A tyrosine on a helix, with leucines and a histidine following in the next turns, is the most distinctive residue of the site considered here. The target is a three-helix bundle dimerization domain-containing protein from Arthrobacter, possibly one domain of it, and the binder is a nanobody, numbered sequentially along its chain.

Target sequence: MTGEDEARALVAVINNLSERFPEMPRPDIESVVAEEHGNLNGGPVRDYVPLLVEHAAKKRLTKLAAEVRVSGGLSSVLARKQPAVDNP

Starting nanobody: EVQLVESGGGLVQPGGSLRLSCAASGGTIFLDIIGWFRQAPGKEREFVAAIDGDDGTTAYADSVKGRFTISADNSKNTAYLQMNSLKPEDTAVYYCAKSDGNSFTDWGQGTLVTVSS

Folding the sequences together gives this model.
């Protein structure tokens, strides 16, 4: 497996995860994938790296998406952080 | 803790086929990555194939692409490695392993595959 093949596989991972987590900004998905990929850079075996990266990123994004739903509900509430000052 | 037991190894002639099984107990494999590795005498352990039990995504070492197929049967909590067109260089002890997402942490005891005339 070449470095170009690995890089292409990681782009595919990012695209797949973007489809799975449409509520997540692509830069955040890219950051998670890059971090997980960096965790595996020391190993001599590269053939399974994209599979491990996608699996780890998917687990992490699942948790983040759940937290965003709780915080996103809070962020929707927090986007209205200041109740309209609707006093006379 | 998951316990992994390989089976299906044996002696086979070049060009032959074998199917290895990796039966898991003490946990499930269908939410995890299961891999097959092999180690020939005097060599380092090398990756053969892996499957994500959740979505069925696979990866293969270049040396086995087109000849080996990894699969999983979640109802039997078992992963399989179908090995076709076997060559003498495929001779090794084959290990299955389970990944936690970062590394392969649970390993079986291995099953010997000998490809010889």
């Amino acid at each position: 497996m070449t470095g170009e093949d690995e890089a292409r596989a990681l782009v595919a991972v990012i695209n797949n995860l973007s489809e799975r987590f449409p509520e997540m900004p692509r830069p955040d998905i890219e950051s998670v994938v890059a971090e997980e990929h960096g965790n595996l850079n020391g190993g001599p075996v590269r053939d399974y790296v994209p599979l491990l990266v996608e699996h780890a990123a998917k687990k992490r994004l699942t948790k983040l998406a759940a937290e965003v739903r709780v915080s996103g509900g809070l962020s929707s509430v927090l986007a209205r952080k200041q109740p309209a000052v609707d006093n006379p | 803790e998951v316990q992994l037991v390989e089976s299906g190894g044996g002696l086979v002639q070049p060009g032959g086929s074998l199917r290895l099984s990796c039966a898991a107990s003490g946990g499930t494999i269908f939410l995890d990555i299961i891999g097959w590795f092999r180690q020939a005498p005097g060599k380092e352990r090398e990756f053969v194939a892996a499957i994500d039990g959740d979505d069925g995504t696979t990866a293969y070492a270049d040396s086995v692409k087109g000849r080996f197929t990894i699969s999983a049967d979640n109802s039997k909590n078992t992963a399989y490695l179908q090995m076709n067109s076997l060559k003498p260089e495929d001779t090794a002890v084959y290990y299955c392993a389970k990944s936690d997402g970062n590394s392969f942490t649970d390993w079986g005891q291995g099953t010997l595959v000998t490809v010889s005339s």

All structures and outcomes below are model predictions, plausible but untested by experiment. Each mutant is made from, and compared with, the current lead, initially the starting nanobody.

## Mutant 1: positions 50 and 54

The changes, both in CDR2, are A to H at position 50, which grazes target L51, and D to E at position 54, which forms a salt bridge with target K58. Carrying both, the nanobody is predicted to bind far worse. The model cannot place it reliably. Histidine may crowd the interface, but the two effects cannot be separated.

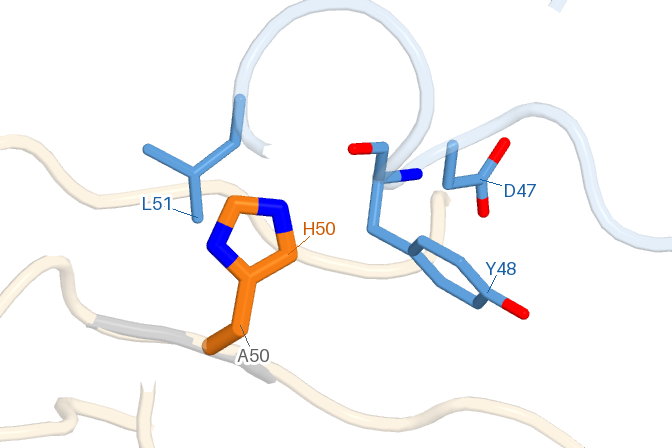
A to H at position 50, overlaid on the earlier pose near target D47, Y48 and L51, with the old side chain gray, the new orange and target residues blue. In every panel, a dashed line is a polar contact in that particular model; only those that persist from model to model count as bonds in the text.

## Mutant 2: positions 31 and 50

L to V at position 31 shortens a CDR1 residue that brushes target H55, while A to S at position 50 adds a hydroxyl beside target L51. The pair is predicted to hinder binding. No dependable pose emerges, so contacts offer no explanation.

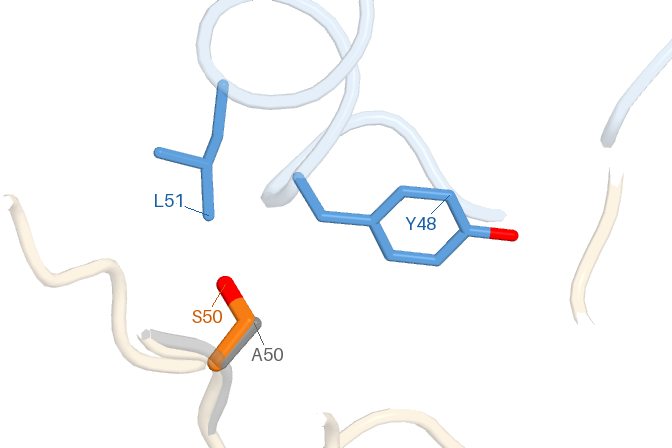
A to S at position 50, overlaid on the earlier pose near target Y48 and L51.

## Mutant 3: position 50

A to M at position 50 alone replaces the methyl group near target L51. The prediction is a regression from the current lead, again with uncertain placement. Since all three substitutes exceed alanine in size, space here is probably tight.

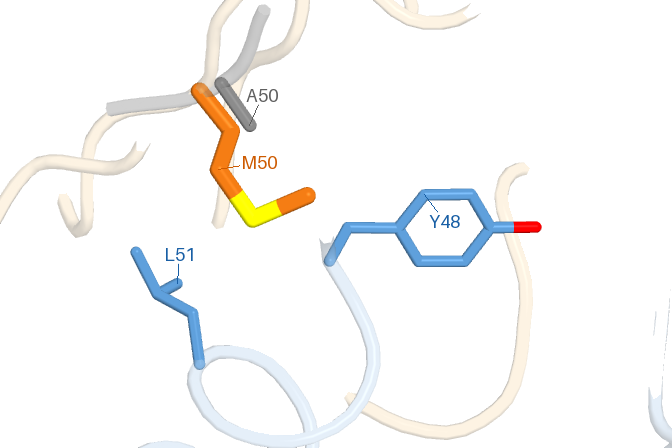
A to M at position 50, with target Y48 and L51.

## Mutant 4: positions 99 and 104

In CDR3, S to Y at position 99 enlarges a residue that just reaches target L52, and F to T at position 104 removes a ring lying against target Y48. The modelled interaction suffers. The pose is unresolved; losing the aromatic pairing is one possible cause.

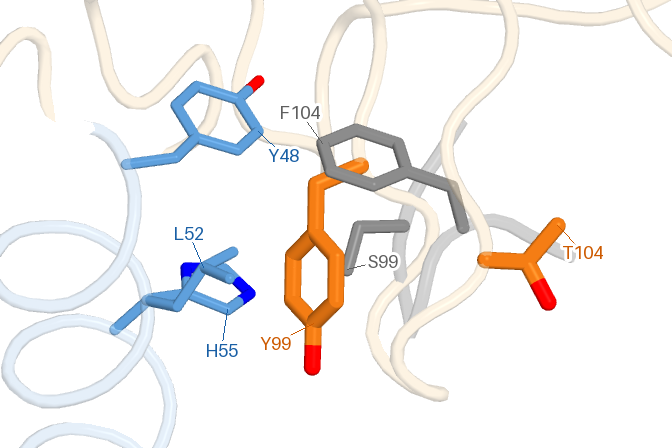
S to Y at position 99 and F to T at position 104, with target Y48, L52 and H55.

## Mutant 5: positions 33 and 104

I to P at position 33 alters a CDR1 residue resting on target L51, L52 and H55, and F to L at position 104 replaces the ring beside target Y48. The model expects binding to fall. It settles on no pose, and either a backbone distorted by proline or the missing ring could be responsible.

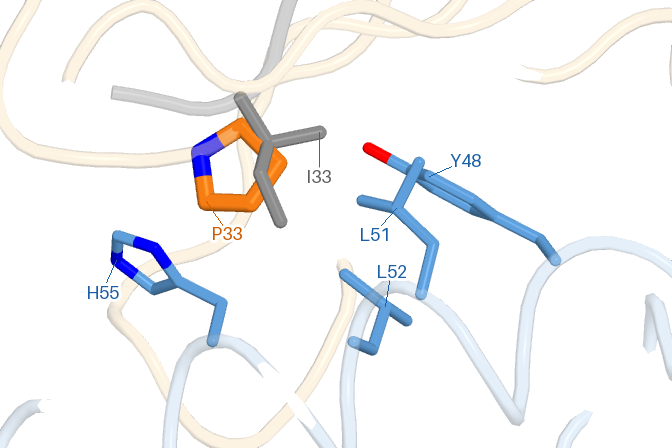
I to P at position 33, with target Y48, L51, L52 and H55.

## Mutant 6: positions 33 and 55

I to V at position 33 trims the residue against target L51, L52 and H55, while D to T at position 55 removes a salt bridge to target K58. With these changes, predicted binding is better, and this mutant becomes the current lead. V33 keeps isoleucine's partners and T55 leans on K58, though binder T57 leaves target L51. Valine may fit the hydrophobic patch more neatly, but neither change is isolated.

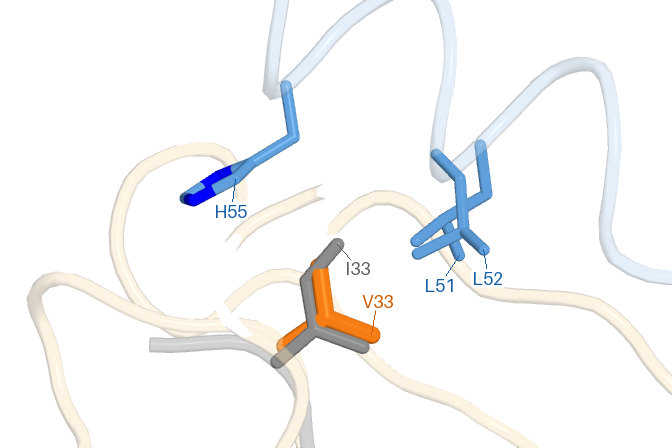
I to V at position 33, with target L51, L52 and H55.

## Mutant 7: positions 53 and 100

G to A at position 53 affects a residue with no lasting target contact, and D to K at position 100 reverses a charge marginally touching target H55 and K59. Together they appear binding-neutral in the model and are not kept. Neither new residue engages the target steadily, suggesting peripheral positions, although binder N102 now meets target L40.

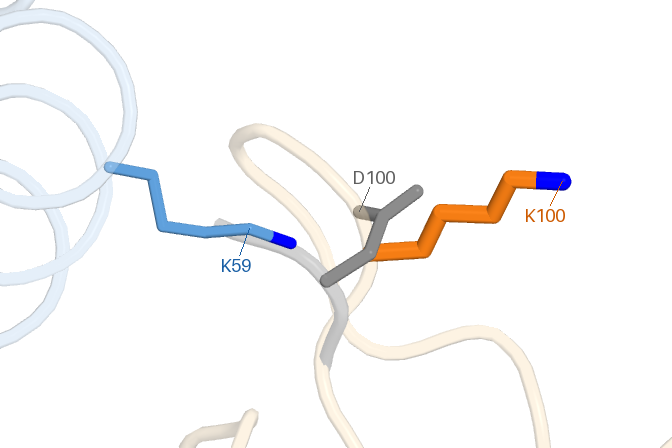
D to K at position 100, with target K59.

## Mutant 8: position 101

G to S at position 101 adds a side chain where glycine skims target L40, L52, H55 and A56. The computed result is essentially no change, so the current lead stands. Serine only grazes L52 and H55, while binder N102 reaches L40; a small side chain seems tolerated.

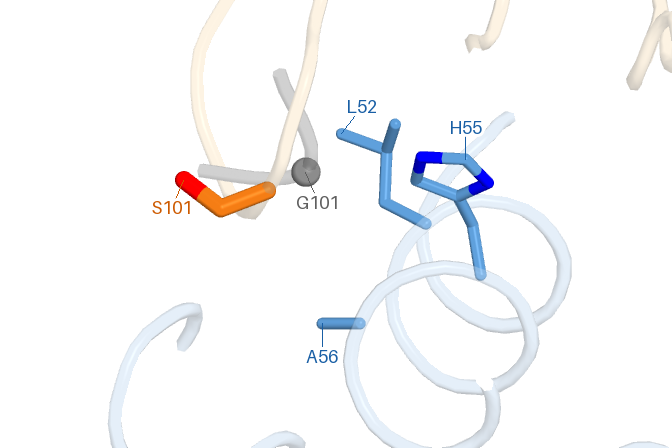
G to S at position 101, with target L52, H55 and A56.

## Mutant 9: positions 101 and 104

G to Q at position 101 enlarges that same glycine, and F to D at position 104 puts a charge in place of the ring against target Y48. The predicted interaction weakens. The nanobody shifts: Q101 lies against target L40, D104 ends up near target G42 and G43, and binder L31 and V33 lose target H55. New contacts, including a hydrogen bond from binder G35's backbone to Y48, apparently fail to compensate.

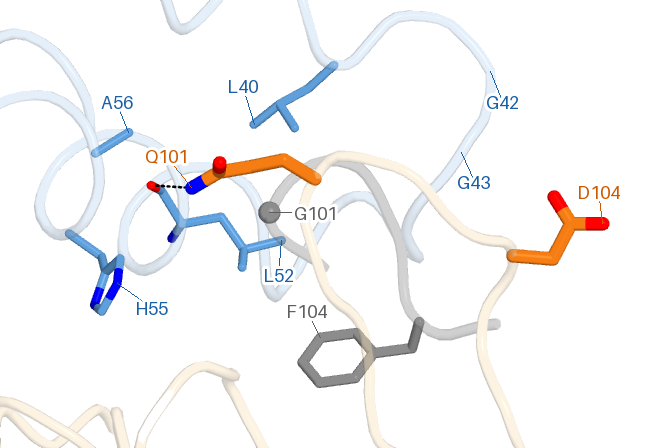
G to Q at position 101 and F to D at position 104, with the old binder overlaid on the new pose near target L40, G42, G43 and H55.

## Mutant 10: positions 52 and 59

D to N at position 52 neutralizes a residue that hydrogen-bonds to target H55 and pairs with K58; A to S at position 59 adds a hydroxyl at the fringe of target D47, Y48 and L51. Binding is expected to drop. N52 hydrogen-bonds to target E54 instead, as does binder T55, and S59 bonds to D47's backbone. These probably do not replace aspartate's interactions, though serine may share the blame.

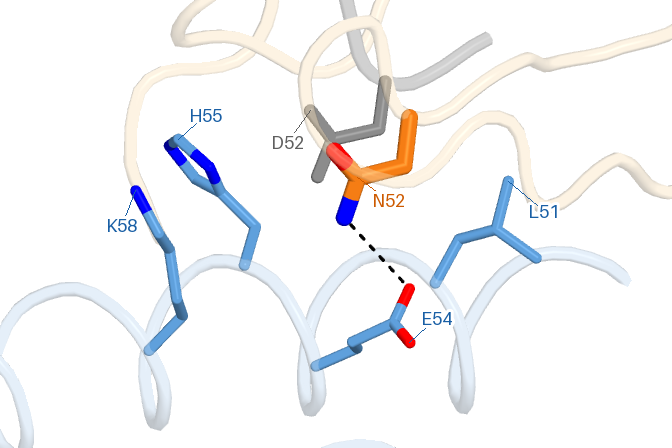
D to N at position 52, with target L51, E54, H55 and K58.

## Mutant 11: positions 55 and 57

T to D at position 55 restores the acid beside target K58, and T to S at position 57 shrinks a residue hydrogen-bonded to target E54. This mutant is predicted to bind like the current lead, which is retained. D55 regains its salt bridge but sits near the like-charged E54, and S57 loses the hydrogen bond, so gains and losses may cancel.

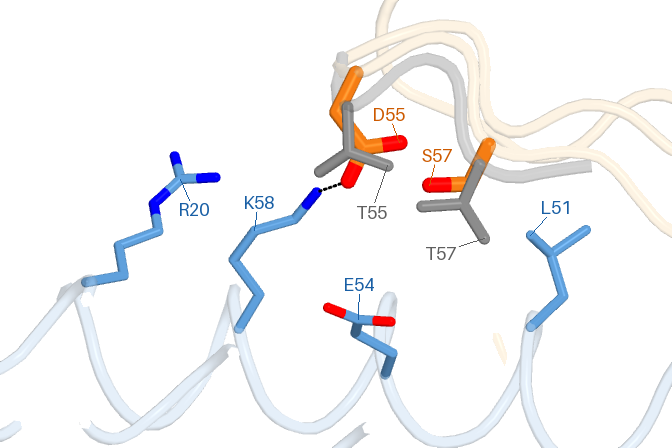
T to D at position 55 and T to S at position 57, with target L51, E54 and K58.

## Mutant 12: positions 53 and 99

G to A at position 53, which lacks a steady partner, now accompanies S to N at position 99, at the edge of target L52. The pair makes little difference to predicted binding and is set aside. A53 finds no partner, and N99 still only grazes L52, perhaps being too small and polar to cover it.

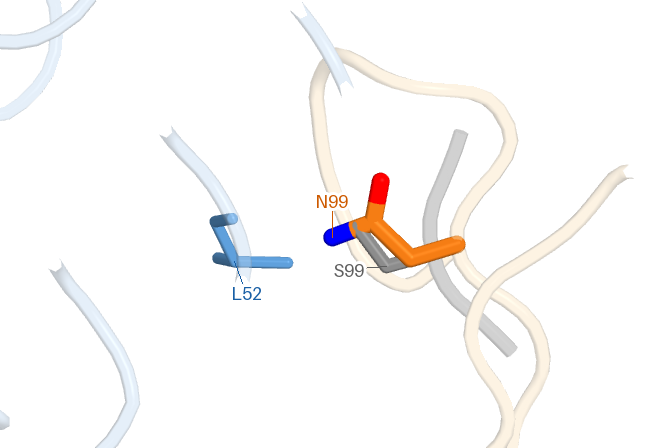
S to N at position 99, with target L52.

## Mutant 13: position 99

S to W at position 99 replaces the serine near target L52 with the largest side chain. The prediction is a large improvement, making this the current lead. Tryptophan covers target L40 and L52, and binder D52 settles against target L51 and H55 while losing its salt bridge to K58. Burying the leucines probably outweighs the polar contacts lost. The earlier tyrosine came with removal of binder F104, which may have masked any benefit.

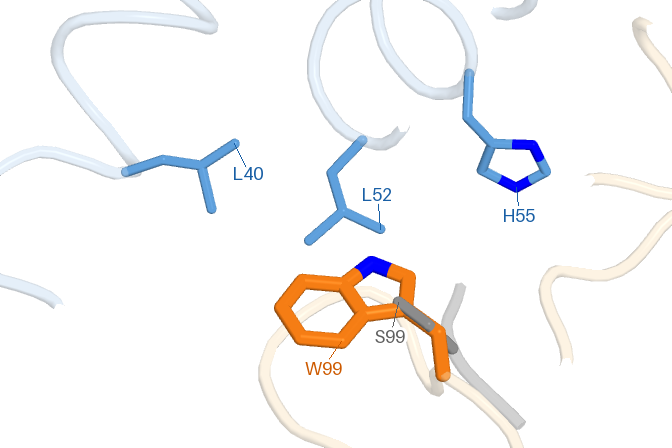
S to W at position 99, with target L40, L52 and H55.

## Mutant 14: position 54

D to E at position 54, now alone, lengthens an acid that lies against target K58 and pairs with its charge. The computed interaction suffers. Glutamate bridges to both target R20 and K58, but binder D52 loses target L51 and binder T55 loses target E54. The longer acid may pull CDR2 slightly out of place.

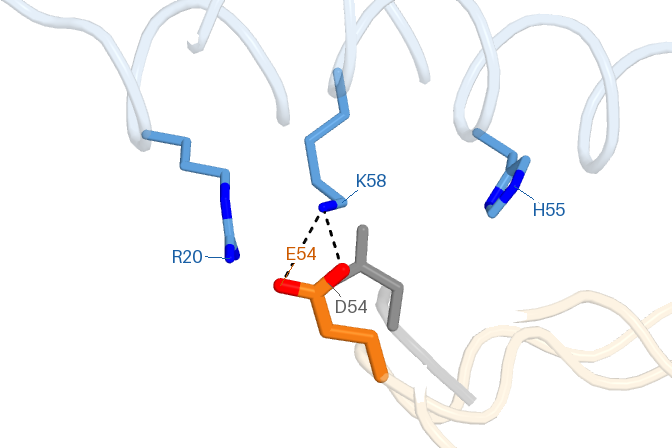
D to E at position 54, with target R20, H55 and K58.

## Mutant 15: positions 54 and 104

D to Y at position 54 removes the salt bridge to target K58, and F to I at position 104 removes the ring against target Y48. The model expects binding to hold, and the current lead stays. Y54 spreads over target H55, K58 and K59, with a backbone hydrogen bond to K58. I104 has no steady contact, but binder W99 trades target L40 for Y48, possibly covering for the absent phenylalanine.

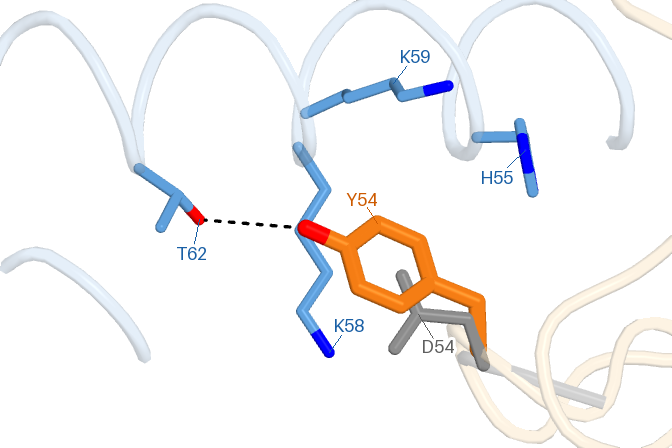
D to Y at position 54, with target H55, K58, K59 and T62.

## Mutant 16: positions 57 and 58

T to N at position 57 alters a residue resting on target L51 and hydrogen-bonded to E54, while T to R at position 58 alters one that only brushes L51. Carrying both, the nanobody is predicted to bind better and becomes the current lead. The new residues keep the same partners, and binder T55 loses E54, so contacts do not explain the gain.

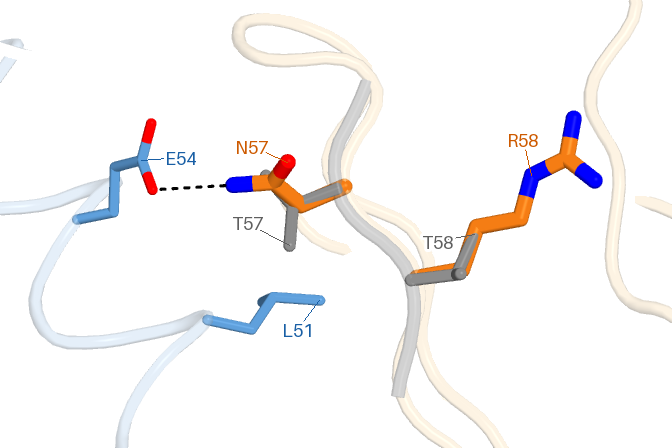
T to N at position 57 and T to R at position 58, with target L51 and E54.

## Mutant 17: positions 57 and 104

N to Y at position 57 enlarges the residue between target L51 and E54, and F to L at position 104 again replaces the ring beside target Y48. The pair greatly hinders predicted binding. No trustworthy pose remains; crowding at 57, the lost ring, or both may be the cause.

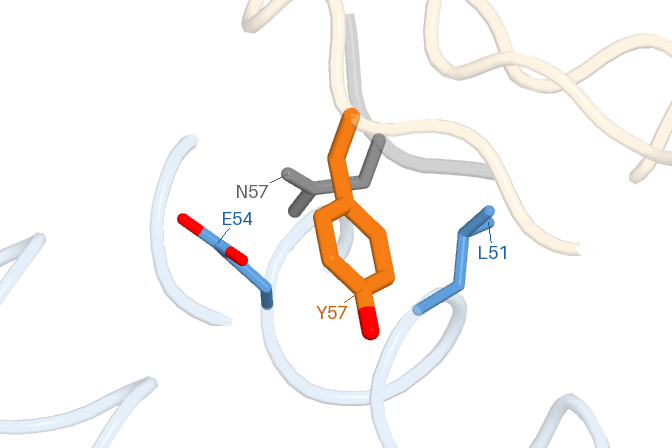
N to Y at position 57, with target L51 and E54.

## Mutant 18: position 33

V to T at position 33 swaps a methyl for a hydroxyl against target L51, L52 and H55. The predicted result is a step back. Threonine keeps the leucines but loses H55, and binder A59 leaves L51. With shape nearly unchanged, polarity is the likely cost.

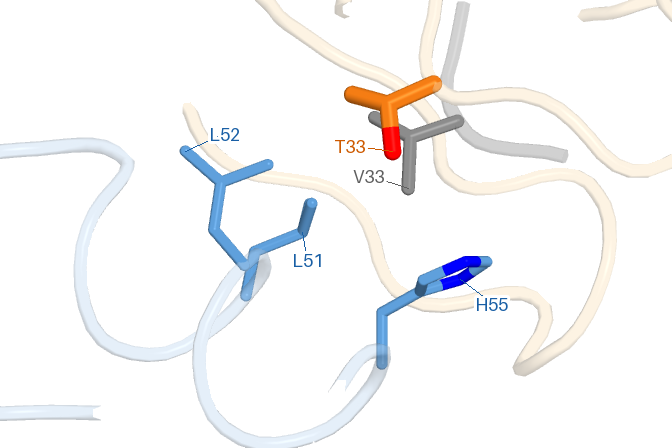
V to T at position 33, with target L51, L52 and H55.

## What the target asks of a binder

The best design is mutant 16, which differs from the start by V33, T55, N57, R58 and W99. It has a confidently modelled interface and is predicted to bind far better.

Final nanobody: EVQLVESGGGLVQPGGSLRLSCAASGGTIFLDVIGWFRQAPGKEREFVAAIDGDTGNRAYADSVKGRFTISADNSKNTAYLQMNSLKPEDTAVYYCAKWDGNSFTDWGQGTLVTVSS

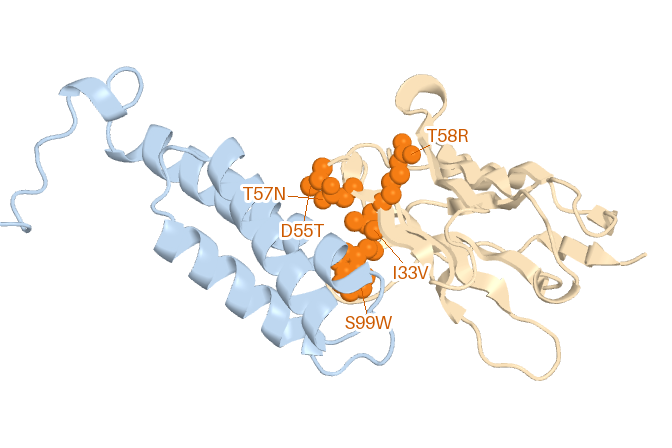
The final complex, target pale blue and binder pale orange, with side chains that differ from the start as orange spheres.

The predictions favor covering the target's hydrophobic surface. Tryptophan at binder position 99, over target L40 and L52, gives the clearest gain, and position 33 suits a compact nonpolar residue against target L51, L52 and H55. Binder F37, F47 and F104 surround target Y48. The first two are never varied, and every mutant lacking F104 fares worse except one carrying both W99 and Y54, although that position is never changed alone.

At the polar rim, the predictions favor aspartate at binder position 52 for target H55, aspartate over glutamate at 54 for target K58, and a modest hydrogen-bonding side chain at 57 for target E54. They argue against enlarging binder A50 or making position 33 polar and, less certainly, against proline at 33 or a bulky ring at 57. Adding salt bridges or hydrogen bonds does not by itself improve predicted binding.